Learning from trials on a nanobody against dynein light chain roadblock

The target is dynein light chain roadblock from Micromonas, and the binder is a nanobody.

Target sequence: MASNEVEEAVKRINSHKGVMGVLVVNYDGVPIKTSMEAAETVQHAALITHFTQKAKGVIKQLDPDNEVTFLRVRSKKHEILIAPDENYILVVLQNPGSAFVNE

Starting nanobody sequence: QVQLQESGGGLVQPGGSLRLSCAASGSIGRIFMGGWYRQAPGKQREQVATINFLGFTYYADSVKGRFTISRDNAKNTVYLQMNSLKPEDTAVYYCNAVFLGGKHPLPESWGQGTQVTVSS

A model of the two together, with the target as the first chain:
């Protein structure tokens, strides 16, 4: 799978009204693909990777046969969707306004 | 590699209904975002509806209120319920899905398309 196919998938996600940014990051906090500016990407990659690892640890400590499938963090200004996978973490920043709840 | 198979197209009278299905096969990944696109003859392909892994949906203005996208994670399938069909809905409908899983992030697949024709 060439990197341009990943880029096309990122563009497709980012084309939805209300999506503010898309980031694919590995578990070492290294960005693989991003739709955001460089400084914003580095900051989110580092912080969200760390947060995700903590969340995974909490669930494993509560039940070792369980695992995190996704996280949703809503803040005053927007929300962050986090979909951890085996080899990477998908992060989507989105506006919880009319575009995502247009039904 | 994931293959998408559309079904449920056909010929229907104005005001009628059809339900399109898009089943993913050959994949162990989960659908992050599924969607339906359509292309009428002589026109560009347009986004009709999408649904993400949290169940959030998006609809083009031209179909809002008439079409409903949904998903069945157990069957790895995305559906488009099309009600109150109009002749301008006539097009080839394509399923698209972006997946989580495998070695490559965000693998994407397209179906081959299913014809929907709305005419009296």
């Amino acid at each position: 799978m060439a990197s341009n196919e990943v880029e096309e998938a990122v563009k497709r996600i980012n084309s939805h009204k209300g999506v503010m940014g898309v980031l694919v990051v590995n578990y070492d906090g290294v960005p693989i693909k991003t739709s955001m500016e460089a400084a914003e990407t580095v900051q989110h990659a580092a912080l969200i990777t760390h947060f995700t690892q903590k969340a995974k640890g909490v669930i494993k400590q509560l039940d070792p046969d369980n695992e995190v499938t996704f996280l949703r963090v809503r803040s005053k200004k927007h929300e962050i969707l986090i979909a951890p996978d085996e080899n990477y973490i998908l992060v989507v920043l989105q506006n919880p306004g009319s575009a995502f709840v247009n039904e | 590699q994931v293959q998408l198979q559309e079904s449920g197209g056909g010929l229907v009278q104005p005001g009628g209904s059809l339900r399109l299905s898009c089943a993913a096969s050959g994949s162990i990944g989960r659908i992050f975002m599924g969607g339906w696109y359509r292309q009428a003859p002589g026109k560009q392909r347009e986004q009709v509806a999408t649904i993400n892994f949290l169940g959030f949906t998006y609809y083009a203005d031209s179909v809002k209120g008439r079409f409903t996208i949904s998903r069945d994670n157990a069957k790895n399938t995305v559906y488009l319920q099309m009600n109150s069909l109009k002749p301008e809905d006539t097009a080839v409908y394509y399923c698209n899905a972006v997946f989580l899983g495998g070695k490559h992030p965000l693998p994407e697949s397209w179906g081959q398309g299913t014809q929907v024709t709305v005419s009296s």

Every structure here, and every change in binding, comes from a computer model judging predicted interfaces; nothing has been measured in a laboratory.

Q: If we make two substitutions in the starting nanobody, Arg30 to His in the first binding loop and Leu100 to Gly in the third, do we lose affinity?

A: Yes, affinity is predicted to fall, so the starting design remains the baseline. The model cannot settle on how either version docks, so no contacts can be compared. Glycine strips away leucine's greasy side chain, and that loss of bulk may be part of the cost. Because histidine arrives at the same time, the blame cannot be assigned.

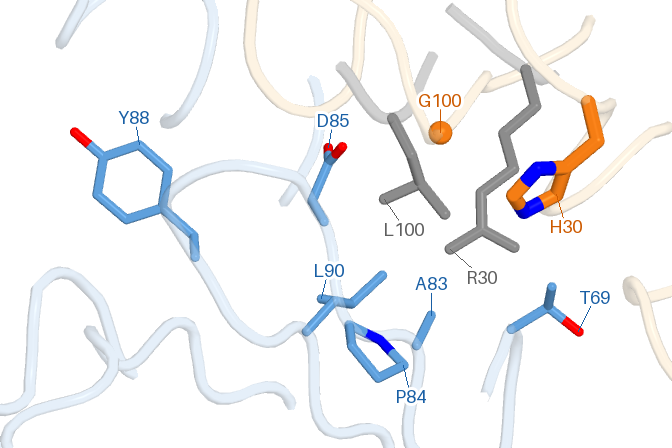
Close-up of Arg30 to His and Leu100 to Gly, with the old side chains in gray, the new ones in orange, and target residues Thr69, Ala83, Pro84, Asp85, Tyr88 and Leu90 in blue. Each close-up shows one of several predicted models, with close polar atoms joined by dashes; a bond that most other predictions lack is treated as absent in the text.

Q: If we introduced Leu54 to Asp in the second binding loop and Asn96 to Ala in the third, should we expect the binder to improve?

A: No, expect a predicted decline; the baseline is unchanged. Docking stays uncertain before and after, so the contacts offer no explanation. The chemistry changes sharply at both places: a greasy leucine becomes a negatively charged aspartate, while asparagine's polar group disappears. A charge where a greasy side chain used to be is one plausible reason for the loss.

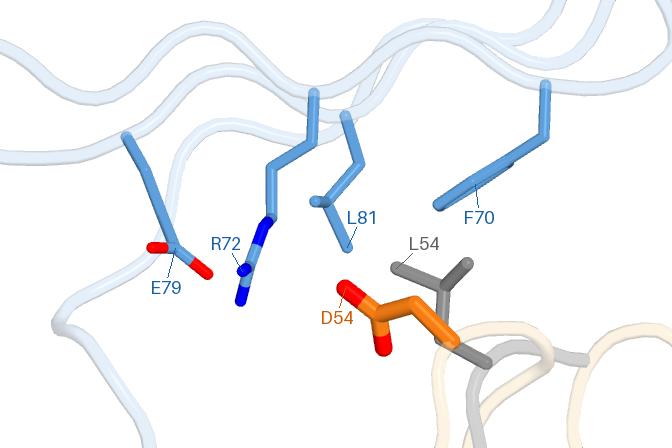
Close-up of Leu54 to Asp, with target residues Phe70, Arg72, Glu79 and Leu81.

Q: Suppose Phe53 to Tyr, in the second loop, and Leu106 to Tyr, in the third, were introduced into the binder. What would happen to its binding?

A: It would probably weaken, according to the model, and the baseline stands. Again there is no trustworthy docked arrangement on either side of the comparison. Tyrosine at 53 keeps the aromatic ring but adds a hydroxyl; at 106 it replaces a compact greasy side chain with a larger, partly polar one. The added polarity may be unwelcome, though the pair cannot be separated.

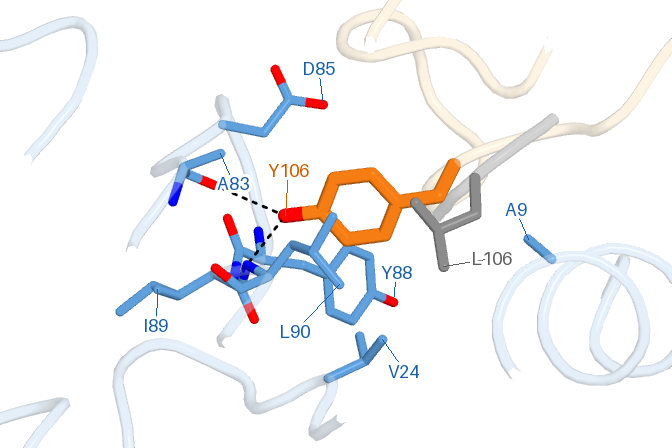
Close-up of Leu106 to Tyr, with target residues Ala9, Val24, Ala83, Asp85, Tyr88, Ile89 and Leu90.

Q: If we make Phe32 to Leu in the first loop and Pro105 to Ser in the third, do we lose affinity?

A: Yes, a loss is predicted, and the baseline carries on as it was. Leucine is still greasy but has no aromatic ring, while serine is smaller and more polar than proline. Giving up proline's greasy surface may hurt. With the docking still unresolved, that is a guess from chemistry alone.

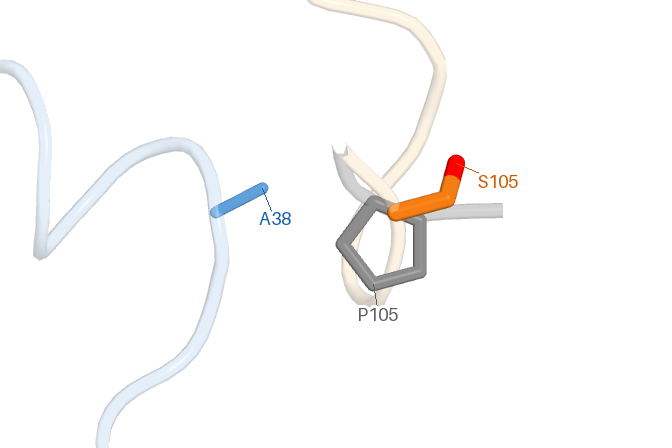
Close-up of Pro105 to Ser, with the old binder laid onto the new pose and target residue Ala38 drawn.

Q: If we introduced Arg30 to His in the first loop and Glu108 to Tyr near the end of the third, should we expect the binder to improve?

A: No, expect no meaningful change in predicted affinity; the baseline is kept. Here the new version does show contacts: the binder's His30 rests against the target's His16, and the binder's Tyr108 against the target's Phe70. The baseline offers no reliable contacts to set beside them. Perhaps what the two aromatic rings contribute is offset by the two charges given up, one positive and one negative.

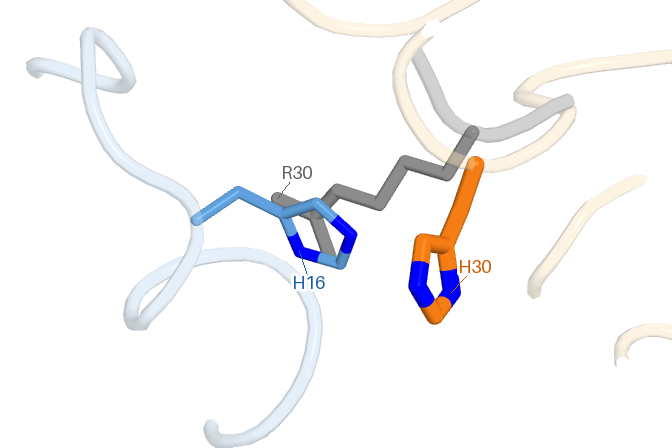
Close-up of Arg30 to His, with the old binder laid onto the new pose and target residue His16 drawn.

Q: Suppose Phe32 to Leu, in the first loop, and Glu108 to Asp, in the third, were introduced into the binder. What would happen to its binding?

A: It would probably weaken in the model's view, so the baseline does not move. Aspartate keeps glutamate's negative charge on a shorter side chain, and that lost reach could matter. Leucine at 32 changes too, however, and neither version docks clearly enough to show which substitution counts.

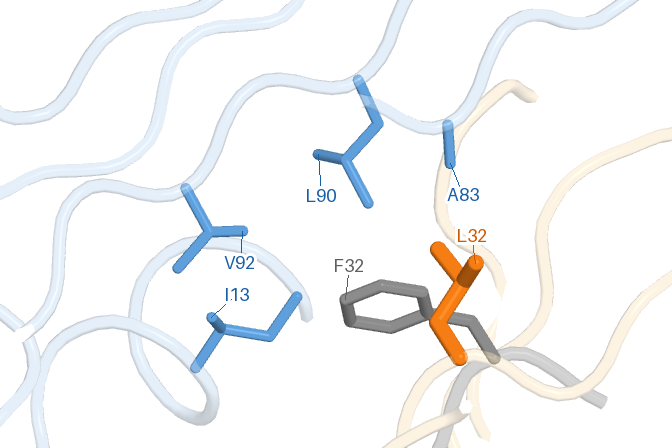
Close-up of Phe32 to Leu, with target residues Ile13, Ala83, Leu90 and Val92.

Q: If we make Asn96 to Ser and Pro105 to Gly, both in the third loop, do we lose affinity?

A: Yes, affinity is predicted to drop, and the baseline remains. Serine is polar like asparagine but smaller; glycine has no side chain at all. The loop therefore loses bulk at two points, which may leave it less to hold on with. No dependable contacts exist to test that idea.

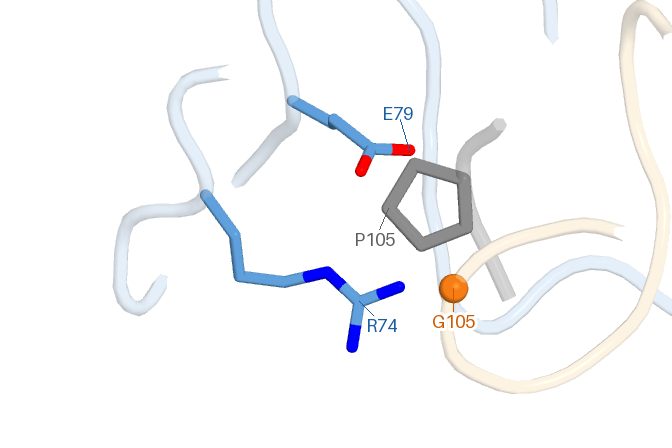
Close-up of Pro105 to Gly, with the old binder laid onto the new pose and target residues Arg74 and Glu79 drawn.

Q: If we introduced Arg30 to Leu in the first loop and Leu100 to Phe in the third, should we expect the binder to improve?

A: No, expect a decline by the model's estimate; the baseline holds. Position 30 trades a positive charge for a greasy side chain, and position 100 gains a bulky aromatic ring. Glycine at 100 also came with a loss, so phenylalanine may be too large where glycine is too small. Each was tried with a partner, and the docking remains unclear.

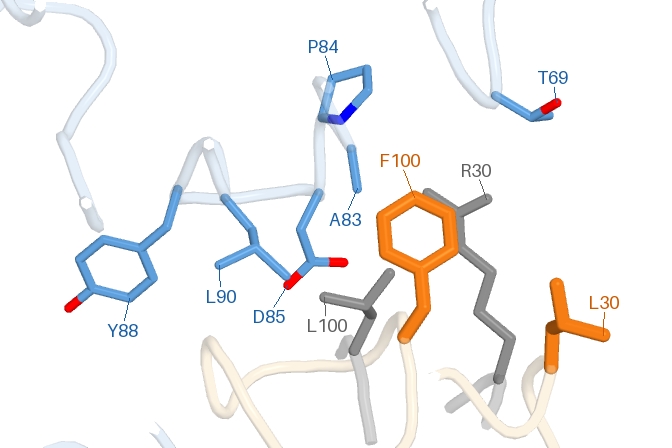
Close-up of Leu100 to Phe and Arg30 to Leu, with target residues Thr69, Ala83, Pro84, Asp85, Tyr88 and Leu90.

Q: Suppose Phe32 to Ile, in the first loop, and Pro105 to Gly, in the third, were introduced into the binder. What would happen to its binding?

A: It would probably weaken, the prediction says, leaving the baseline in place. Isoleucine is greasy but not aromatic, and glycine once more removes proline's side chain. Every replacement of Pro105 so far has come with a loss, which fits a need for its greasy surface, but each came with a second substitution.

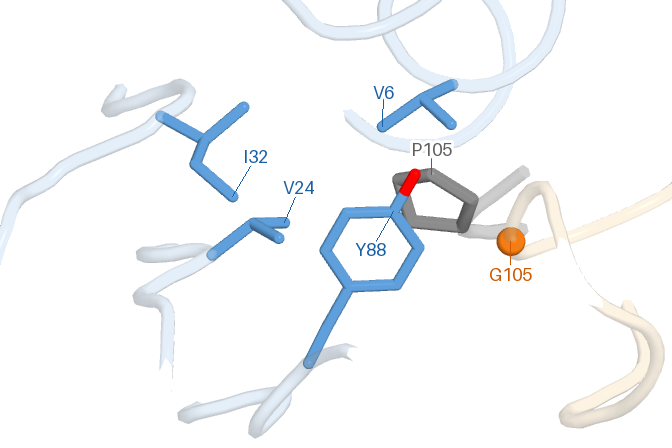
Close-up of Pro105 to Gly, with target residues Val6, Val24, Ile32 and Tyr88.

Q: If we make Tyr59 to His at the end of the second loop and Leu100 to Tyr in the third, do we lose affinity?

A: Yes, predicted affinity falls, and the baseline stays. Histidine is a smaller, more polar ring than tyrosine. At 100, tyrosine brings both a large ring and a hydroxyl, and its size may be the trouble, as it may be for phenylalanine. No contact is modelled firmly enough to confirm this.

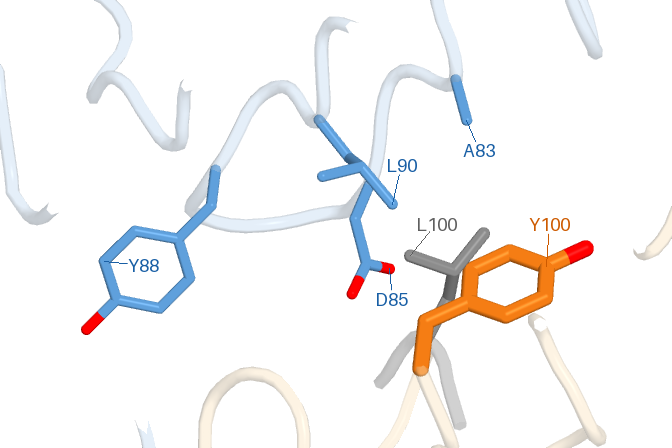
Close-up of Leu100 to Tyr, with target residues Ala83, Asp85, Tyr88 and Leu90.

Q: If we introduced Thr50 to Tyr and Thr57 to Phe, both in the second loop, should we expect the binder to improve?

A: No, a decline is the expected result, and the baseline is retained. Two small, polar threonines become two large aromatic residues. The extra bulk may crowd the loop, but with docking unresolved in both versions, the model gives no direct sign of a clash.

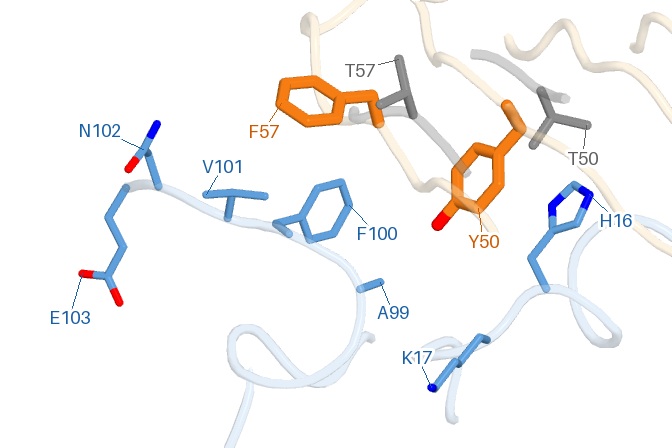
Close-up of Thr57 to Phe and Thr50 to Tyr, with target residues His16, Lys17, Ala99, Phe100, Val101, Asn102 and Glu103.

Q: Suppose Tyr58 to Ser, in the second loop, and Val98 to Leu, in the third, were introduced into the binder. What would happen to its binding?

A: It would probably weaken, as far as the model can tell; the baseline is unchanged. Serine discards tyrosine's whole aromatic ring, a much bigger change than the slight growth from valine to leucine. The missing ring may be the larger cost, but no reliable contacts support one cause over the other.

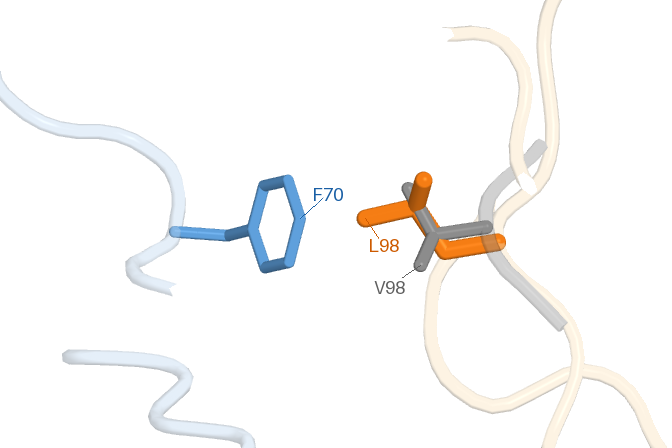
Close-up of Val98 to Leu, with the old binder laid onto the new pose and target residue Phe70 drawn.

Q: If we make Phe56 to Asp in the second loop and Leu100 to Met in the third, do we lose affinity?

A: No, we gain it, by the model's prediction, and this version becomes the new baseline. It also docks clearly. The binder's Asp56 forms a salt bridge with the target's Arg72 and touches the target's Phe100; the binder's Met100 lies against the target's Ala83, Asp85, Tyr88 and Leu90. The pairing of opposite charges is a likely contributor, but methionine, close to leucine in size and greasiness, may share the credit.

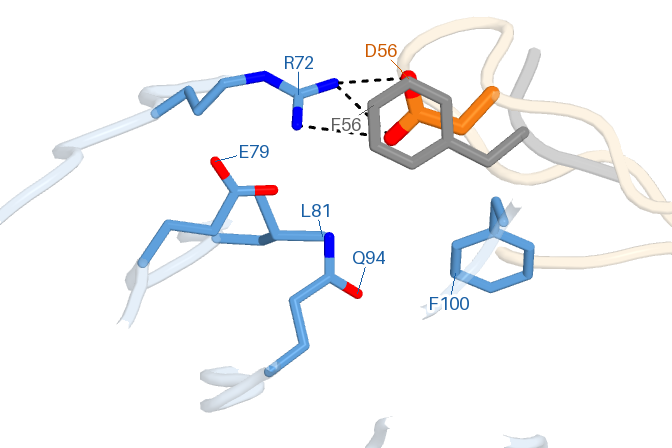
Close-up of Phe56 to Asp, with target residues Arg72, Glu79, Leu81, Gln94 and Phe100.

Q: If we introduced Met33 to Leu in the first loop, should we expect the binder to improve?

A: Yes, improvement is expected from the model, and the substitution is carried into the baseline. Met33 touches the target's Ile13 and His16; Leu33 keeps both and adds Arg12. Elsewhere, the binder's Pro105 reaches the target's Met1, and Leu106 reaches Val6 and Tyr88. Against that, Arg30 loses a hydrogen bond to the backbone of Pro84, Val98 loses Ile13, and Gly101 loses a backbone hydrogen bond to Tyr88. Leucine's compact greasy shape may suit the spot, though such a mixed exchange does not fully explain the gain.

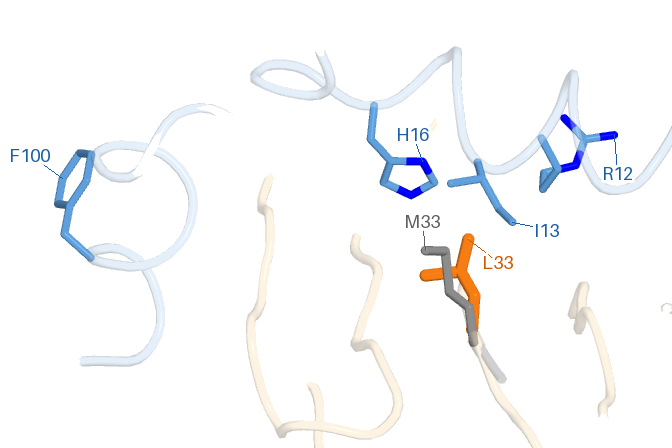
Close-up of Met33 to Leu, with target residues Arg12, Ile13, His16 and Phe100.

Q: Suppose Phe32 to Ile, in the first loop, and Leu54 to Val, in the second, were introduced into the binder. What would happen to its binding?

A: It would likely improve, and by a large margin in the model, so both substitutions join the baseline. Locally, little seems to change. Ile32 still touches the target's Ile13 and Leu90 but gives up Ala83, while Val54 keeps leucine's contacts with Phe70, Arg72 and Leu81. The whole binder shifts, however. Arg30 regains its hydrogen bond to the backbone of Pro84, the framework residue Tyr37 gains one to Arg12, and Phe53 reaches Ile82. In exchange, Leu33 leaves Ile13, Val98 leaves Ala9, and Met100 leaves Leu90. Smaller greasy side chains may allow a better fit, but the contacts do not account for so large a gain.

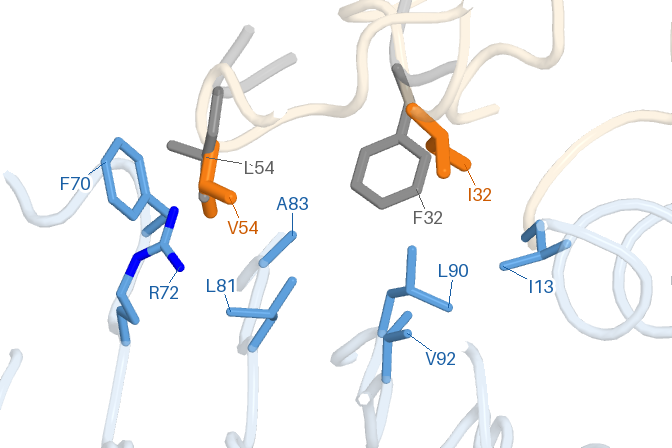
Close-up of Leu54 to Val and Phe32 to Ile, with target residues Ile13, Phe70, Arg72, Leu81, Ala83, Leu90 and Val92.

Q: If we make Val54 to Glu in the second loop, do we lose affinity?

A: Yes, and the predicted loss is large; the baseline keeps its valine. Glu54 still touches the target's Phe70, Arg72 and Leu81, and even adds a salt bridge with Arg72. Around it, Leu33 gains Arg12 and Ile13, and Asn96 gains Arg12, while Ile32 loses Ile13 and Val98 loses both Arg12 and Ile13. The likely lesson is that a new salt bridge need not repay the cost of placing a charge against greasy Phe70 and Leu81. This substitution was made alone, so the loss belongs to it.

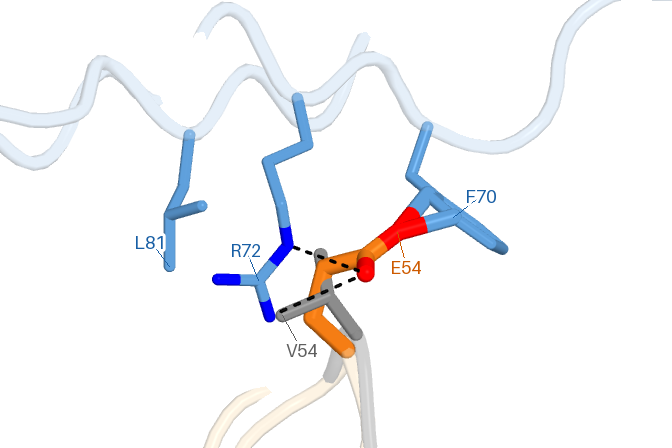
Close-up of Val54 to Glu, with target residues Phe70, Arg72 and Leu81.

Q: If we introduced Phe53 to Arg in the second loop and His104 to Arg in the third, should we expect the binder to improve?

A: No, expect a steep predicted decline, with the baseline left as it was. Phe53 lies against the target's Phe70, Leu81, Ile82 and Ala83, while His104 touches Val6 and makes a backbone hydrogen bond to Tyr88. With both arginines in place, the model no longer finds a dependable docking arrangement. A positive charge is a poor match for the greasy patch under Phe53, which may explain much of the loss, though the change at 104 cannot be ruled out.

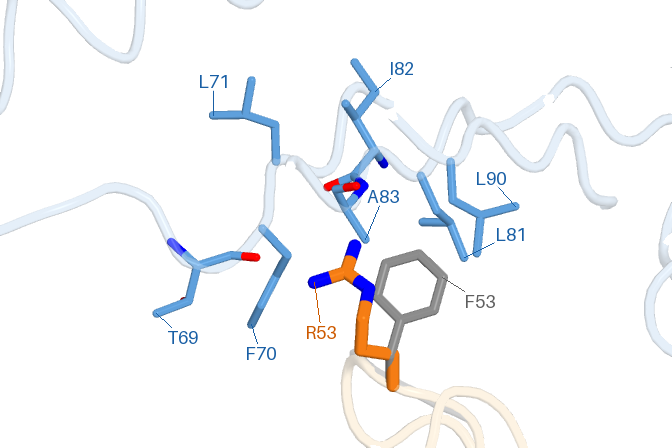
Close-up of Phe53 to Arg, with the variant laid onto the earlier design's pose and target residues Thr69, Phe70, Leu71, Leu81, Ile82 and Ala83 and Leu90 drawn.

The best design overall is therefore the one carrying Ile32, Leu33, Val54, Asp56 and Met100, predicted to bind far better than the starting nanobody.

Final nanobody sequence: QVQLQESGGGLVQPGGSLRLSCAASGSIGRIILGGWYRQAPGKQREQVATINFVGDTYYADSVKGRFTISRDNAKNTVYLQMNSLKPEDTAVYYCNAVFMGGKHPLPESWGQGTQVTVSS

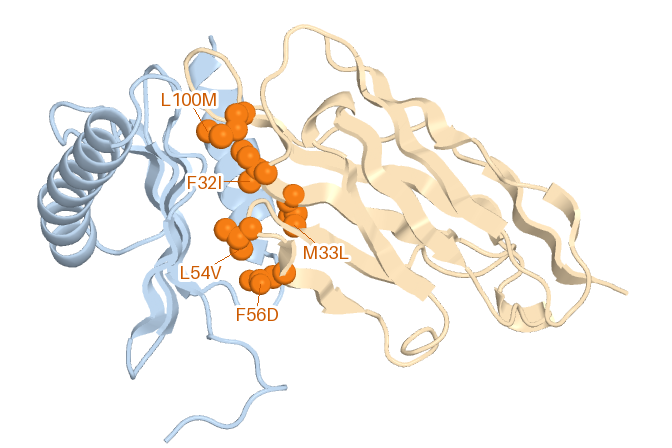
The whole final complex, with the target in pale blue, the binder in pale orange, and the side chains that differ from the start as orange spheres.

What does this target want from a binder? The predictions favor greasy side chains in the first two loops, set against the target's own greasy surface. Phe53 and Val54 cover Phe70 and Leu81, and Ile32 meets Ile13 and Leu90. Charge is best kept away from position 54: glutamate fails there alone, and aspartate fails alongside another substitution. Arginine at 53 also looks unwise, though it was tried only with a second arginine. At 33, leucine is favored over methionine, a result that stands on its own.

Charge belongs where it finds a partner. Asp56 pairs with the target's Arg72 and hydrogen-bonds to Gln94, despite lying near the like-charged Glu79. Glu108 pairs with Arg12, though its replacement by tyrosine, together with histidine at 30, cost nothing noticeable. Arg30 can hydrogen-bond to the backbone of Thr69 and Pro84, but that same trial suggests it is not indispensable.

In the third loop, a medium-sized greasy side chain seems best at 100, where methionine rests on Ala83, Asp85 and Tyr88; glycine, phenylalanine and tyrosine all came with losses. Pro105, against Val24 and Tyr88, is worth keeping, as is Asn96, which hydrogen-bonds to Arg12. These third-loop lessons come from paired substitutions, so they remain provisional.